# Side chains at the strand edge of TFB5

An exposed β-strand poses a particular chemical problem. Its backbone offers hydrogen bonds to almost any partner strand, and water competes for the same groups, so recognition also depends on the surrounding mix of nonpolar and charged side chains. Here the strand belongs to general transcription and DNA repair factor IIH subunit TFB5 from Pleosporales, and the partner is a 69-residue minibinder. Every structure and binding outcome described here is computed, not measured.

Target sequence: MVKAIRGSLVKCDASIKAMLVDIDSKNNNEFIIEELDEEHILVKETKINELKARLNEVSMAVTPSSSLANFTQMMRQRLKEPESSDSE

Starting binder: PSLADRVIAAMRRRLRGAESASEMVRIIRNIINALSGGKADQLPIEVEEDENMIIIDVDFEEAEKLENN

In the starting model, the binder's second strand pairs with the target from Gly7 to Lys11, while its first helix lies against target Glu34, Leu36 and Leu42. Each round modifies the working design, meaning the best so far, and is compared with it.

## The paired strand and the helices beside it

Round 1 makes the substitution I55L in the binder's second strand, where Ile55 rests against target Ile48 and Lys52. In this model, I55L appears to leave the binder far worse at binding the target. The variant has no reliable placement, so its contacts cannot be read. Leucine is just as large and similarly nonpolar, which suggests that shape matters: isoleucine branches at the β-carbon, a geometry that favors strands.

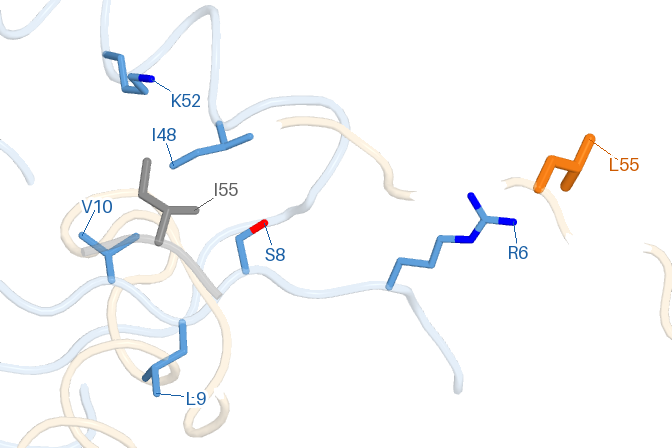
I55L overlaid on the earlier pose near target Val10, Ile48 and Lys52, with the old side chain gray, the new one orange and target residues blue. Here and below, any dashes link polar atoms that lie close in one sampled model; the text counts only contacts that most of the models share.

Round 2 tries I54N next door. Binder Ile54 forms backbone hydrogen bonding with target Lys11 and also leans against it. Predicted binding suffers greatly, and no dependable complex emerges. Asparagine has the same backbone groups, but it probably supports the strand poorly and gives less cover to the lysine's hydrocarbon stem.

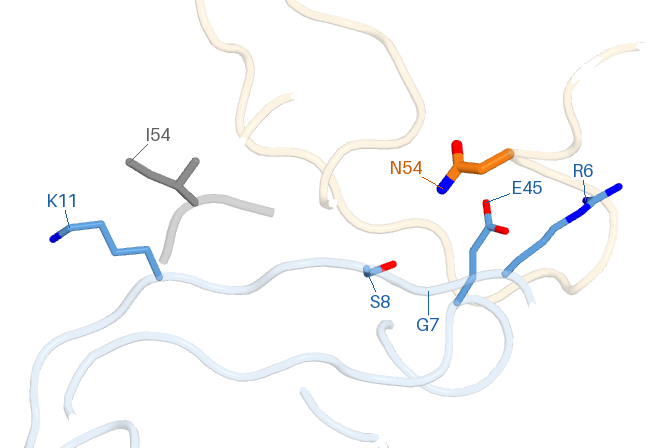
I54N overlaid on the earlier pose, with target Lys11, Ser8 and Arg6 among the residues drawn.

Round 3 combines M24D/I54E. Binder Met24, in the second helix, touches target Leu9 and shares target Lys11 with binder Ile54. The predicted verdict on this variant is a severely impaired binder. Its position on the target is uncertain. Carboxylates near a lysine might look attractive, but the loss of nonpolar packing plausibly outweighs that attraction. Neither substitution can be blamed alone.

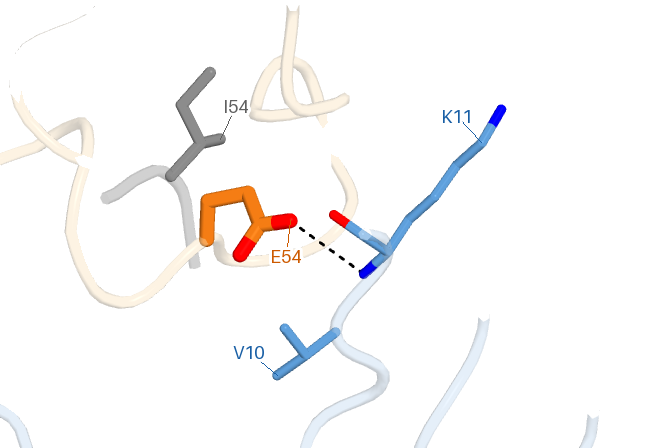
I54E with target Val10 and Lys11.

Round 4 tests R12K in the first helix. Binder Arg12 lies against target Glu34 and Leu36, forms a salt bridge with Glu34, and hydrogen-bonds to the target backbone at Glu35 and Leu36. In this model, R12K appears to leave the binder no better or worse at binding, and arginine stays. Lysine keeps the packing and salt bridge but gives up the bonds to the backbone, while binder Ile54 loses its packing against target Lys11. A positive charge on a long stem may be enough here.

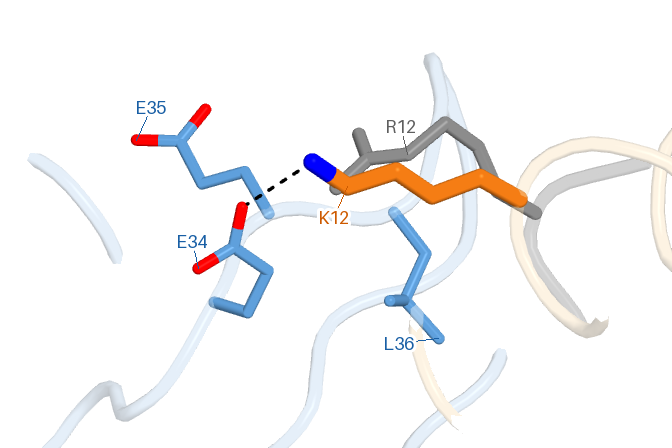
R12K beside target Glu34, Glu35 and Leu36.

Round 5 pairs E19D/I55L. Binder Glu19, in a loop, makes a salt bridge with target Lys11, and binder Ile55 meets target Ile48 and Lys52. With this pair, computed binding suffers heavily. No trustworthy pose results. I55L alone is enough for a loss of this size, so the effect of shortening the loop's acid remains unknown.

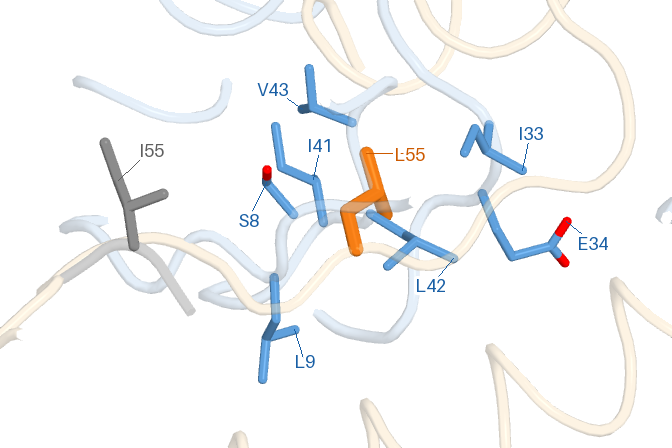
I55L superposed on the earlier pose, with target Ser8, Leu9, Glu34 and Leu42 among the residues drawn.

## The junction of strand and third helix

Round 6 introduces V58I near the end of the second strand, where binder Val58 pairs with the backbone of target Gly7. The modelled verdict is an improved binder, and this variant becomes the working design. Ile58 keeps the same backbone pairing and adds no contact, so the contacts do not explain the gain. Its extra methyl group may improve local packing while preserving β-branching.

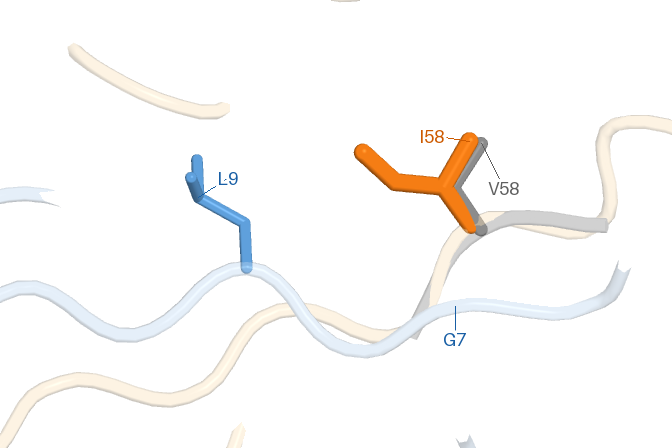
V58I with target Gly7 and Leu9.

Round 7 applies I58S/F60Q. Binder Ile58 pairs with target Gly7, while binder Phe60, in the third helix, bonds to the backbone of target Ile5 and nestles against target Ile5 and Leu42. In this model, the pair appears to leave the binder far worse at binding. The complex cannot be placed with confidence. Two hydrophobic side chains turn polar together, probably removing shelter from the backbone pairing, though their separate effects are unknown.

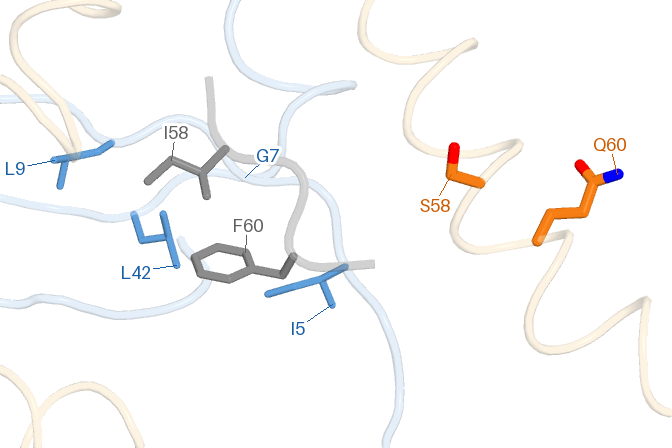
I58S/F60Q overlaid on the earlier pose among target Ile5, Gly7, Leu9 and Leu42.

Round 8 tries E48D/F60V. Binder Glu48, in the first strand, forms a salt bridge with target Lys52, and the Phe60 ring covers target Ile5 and Leu42. Predicted binding suffers. Asp48 retains the salt bridge, and Val60 retains the backbone bond but loses the ring's packing. Elsewhere, binder Ile55 gains contact with target Val10, and binder Glu61 loses a backbone bond to target Ile5. The missing ring is the likelier cause, although it is not tested alone.

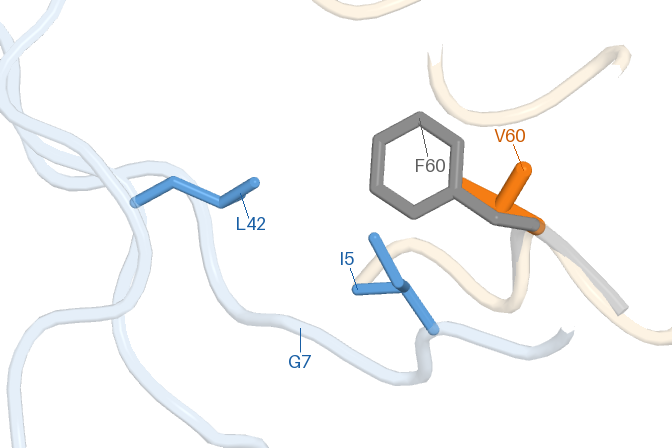
F60V with target Ile5, Gly7 and Leu42.

## The helical face

Round 9 repeats R12K, now with Ile58 in place. Binder Arg12 still bridges to target Glu34, touches target Leu36 and bonds to the nearby backbone. The computed verdict is an equivalent binder, and the substitution is not kept. Lysine lies along Glu34 and Leu36 and holds the salt bridge, again suggesting that the bonds to the backbone are dispensable.

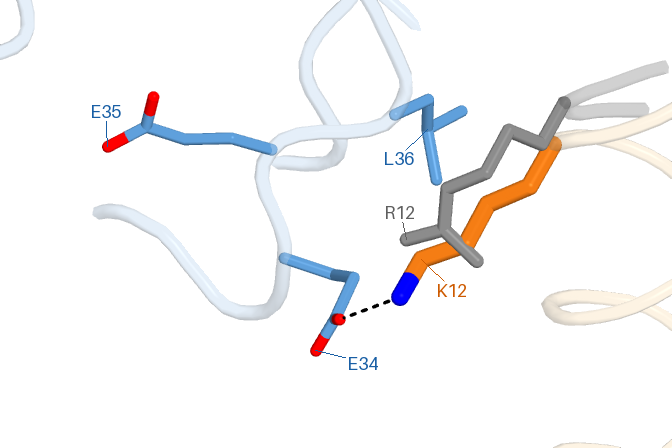
R12K with target Glu34, Glu35 and Leu36.

Round 10 makes M24H, replacing the second-helix methionine that touches target Leu9 and Lys11. In this model, M24H appears to leave binding about where it was, so methionine stays. His24 keeps the Lys11 contact and exchanges Leu9 for a hydrogen bond to target His40, while binder Ile8 loses touch with target Glu34. The new polar bond may offset the lost packing.

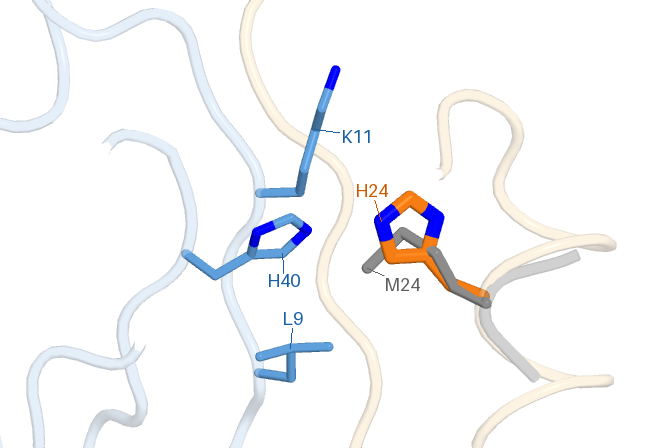
M24H among target Leu9, Lys11 and His40.

## The strand and its charged borders

Round 11 tests D57T in the second strand. Binder Asp57 hydrogen-bonds to target Ser8 and sits close to target Glu45, another negative charge. Predicted binding improves, and D57T joins V58I in the working design. Thr57 keeps the Ser8 bond and now rests against Glu45. Relief of charge repulsion is a likely reason, perhaps helped by threonine's preference for strands. The gain comes despite lost contacts from binder Ile8 and Ile56 to target Glu34 and Leu9, respectively, and a lost backbone bond from binder Glu61 to target Ile5.

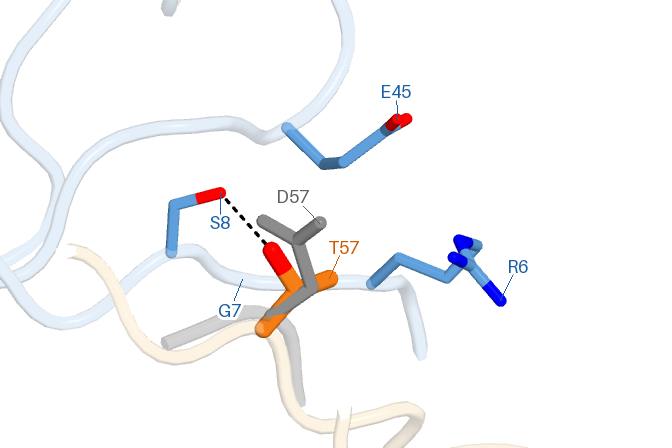
D57T with target Arg6, Gly7, Ser8 and Glu45.

Round 12 combines E46D/I56N. Binder Glu46, in the first strand, forms a salt bridge with target Arg6, and binder Ile56 pairs with the backbone of target Leu9. The predicted verdict is a greatly impaired binder. Asp46 has no lasting contact with the target, Asn56 keeps the backbone pairing, and binder Arg12 loses its bonds to the backbone of target Glu35 and Leu36. The shorter acid may not reach Arg6, and asparagine may destabilize the strand. Either or both could be responsible.

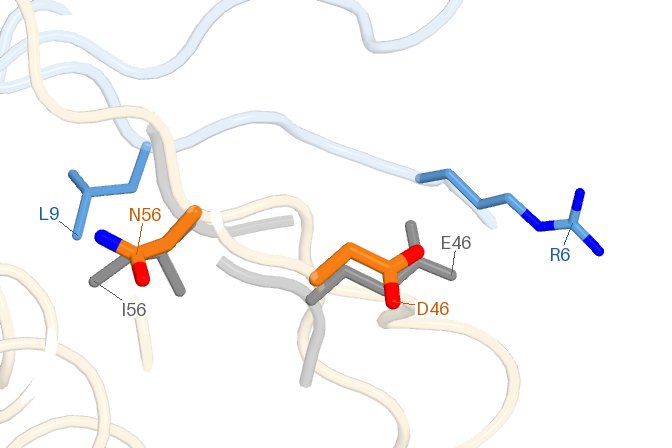
E46D/I56N with target Arg6 and Leu9.

Round 13 makes E61A in the third helix, where binder Glu61 touches target Ala4. Modelled binding is essentially unaffected, and the working design stands. Ala61 still meets Ala4, and binder Phe60 gains contact with target Gly7. The carboxylate apparently contributes little.

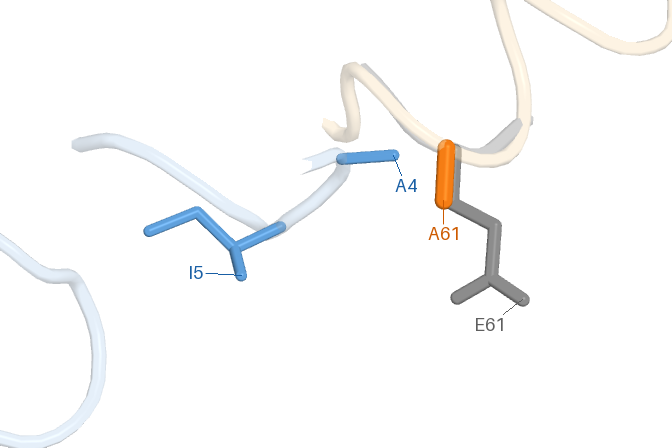
E61A beside target Ala4 and Ile5.

Round 14 places I56K in the middle of the second strand, where binder Ile56 pairs with target Leu9. In this model, I56K appears to leave the binder far worse at binding the target. No reliable arrangement of the chains is found. Lysine removes β-branching and brings a charge toward a nonpolar neighbor, either of which could disturb the pairing. That reading also fits the variant carrying I56N.

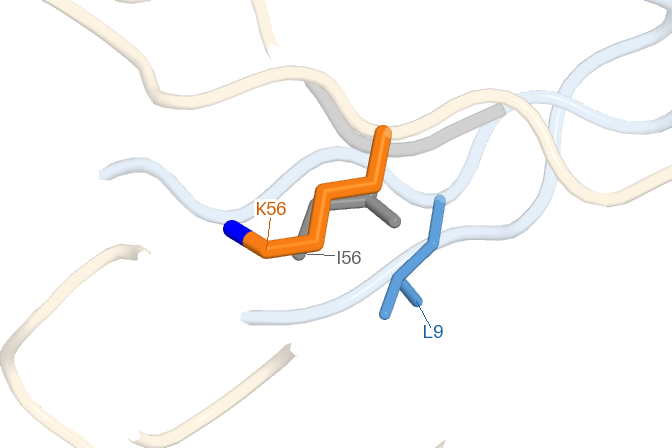
I56K superposed on the earlier pose beside target Leu9.

## The rim of the interface

Round 15 tries M53F at the start of the second strand, where binder Met53 touches target Val10 in the working design. The computed verdict is an equivalent binder, so methionine remains. The ring reaches target Val10, Cys12, Ile16, Lys52, Leu55 and Leu68. Binder Asp50 also gains a salt bridge to target Lys52, and binder Ile8 and Ile55 pick up target Glu34 and Val10, respectively. The contacts do not explain why this broader footprint brings no advantage.

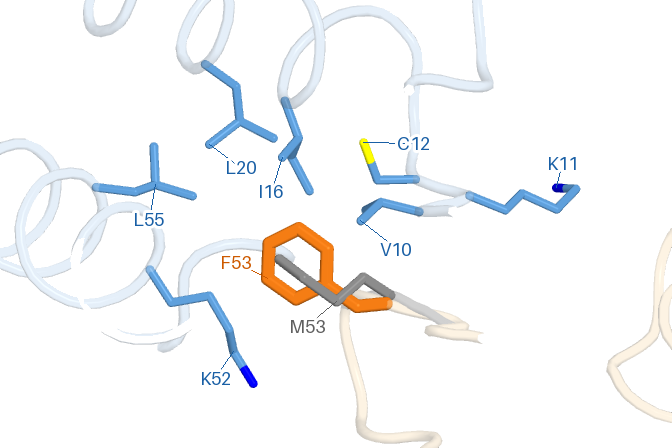
M53F among target Val10, Cys12, Ile16, Lys52 and Leu55.

Round 16 returns to R12K, with Thr57 now present and binder Arg12 still engaging target Glu34, Glu35 and Leu36. In this model, the binder appears no better or worse at binding, and arginine is retained. Lysine again keeps the salt bridge and lies against Glu34 and Leu36 without bonding to the backbone. Target Leu9 gains packing from binder Ile56 and loses it from binder Met24. Either positive side chain seems to serve.

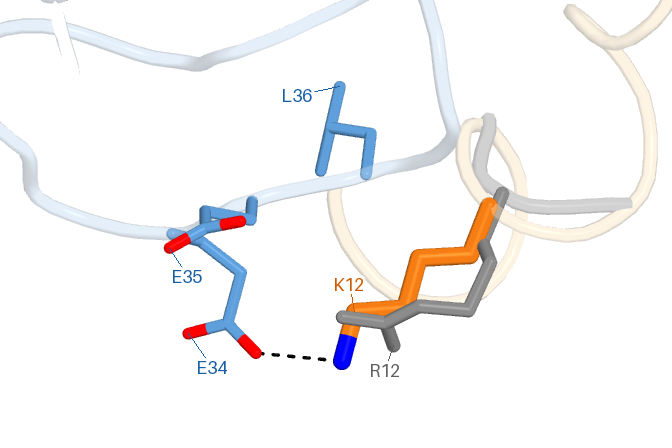
R12K next to target Glu34, Glu35 and Leu36.

Round 17 combines S36T/E61A. Binder Ser36, in the second helix, has no persistent target contact, and binder Glu61 touches target Ala4. Predicted binding improves, and both substitutions enter the working design. Thr36 likewise makes no lasting contact, Ala61 still meets Ala4, and binder Ile8 regains target Glu34. E61A alone is neutral on the same design, which points to S36T or to the combination. The contacts offer no direct explanation, though threonine might adjust packing within the binder.

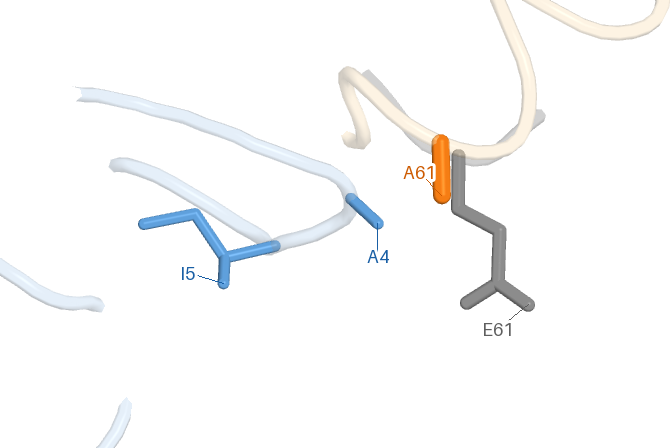
E61A with target Ala4 and Ile5.

## The interface as a whole

The best design overall carries S36T/D57T/V58I/E61A. It is predicted to bind far better than the start, and its interface is modelled with confidence.

Final binder: PSLADRVIAAMRRRLRGAESASEMVRIIRNIINALTGGKADQLPIEVEEDENMIIITIDFAEAEKLENN

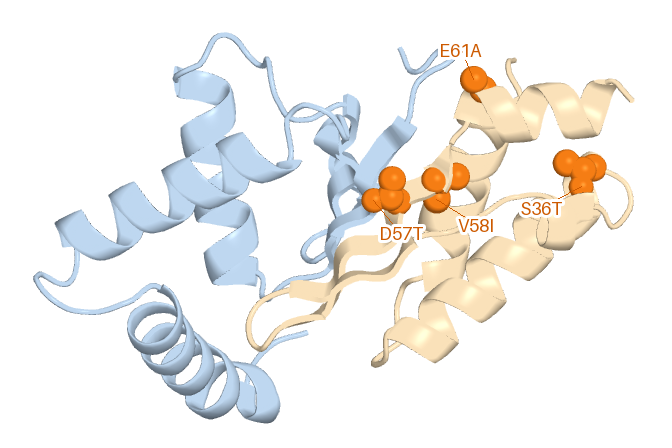
The whole final complex, with the target pale blue, the binder pale orange and side chains that differ from the start as orange spheres.

The predictions favor a binder strand of β-branched residues paired with target Gly7, Leu9 and Lys11. Isoleucine is preferred at binder positions 54, 55, 56 and 58, and at 55 even leucine fares badly. At 57 they favor neutral threonine, which bonds to target Ser8 without setting an acid beside target Glu45.

Around the strand, the favored designs keep binder Phe60 against target Leu42, a long positive side chain at binder position 12 for target Glu34, and binder Glu46 within reach of target Arg6. The evidence for Phe60 and Glu46 comes only from paired substitutions. There is more freedom at binder positions 24, 53 and 61, which accept histidine, phenylalanine and alanine, respectively, and Thr36 is favored alongside Ala61. The clearest thing to avoid is a polar or charged side chain at binder position 54, 56 or 58, since every variant carrying one is predicted to bind far worse.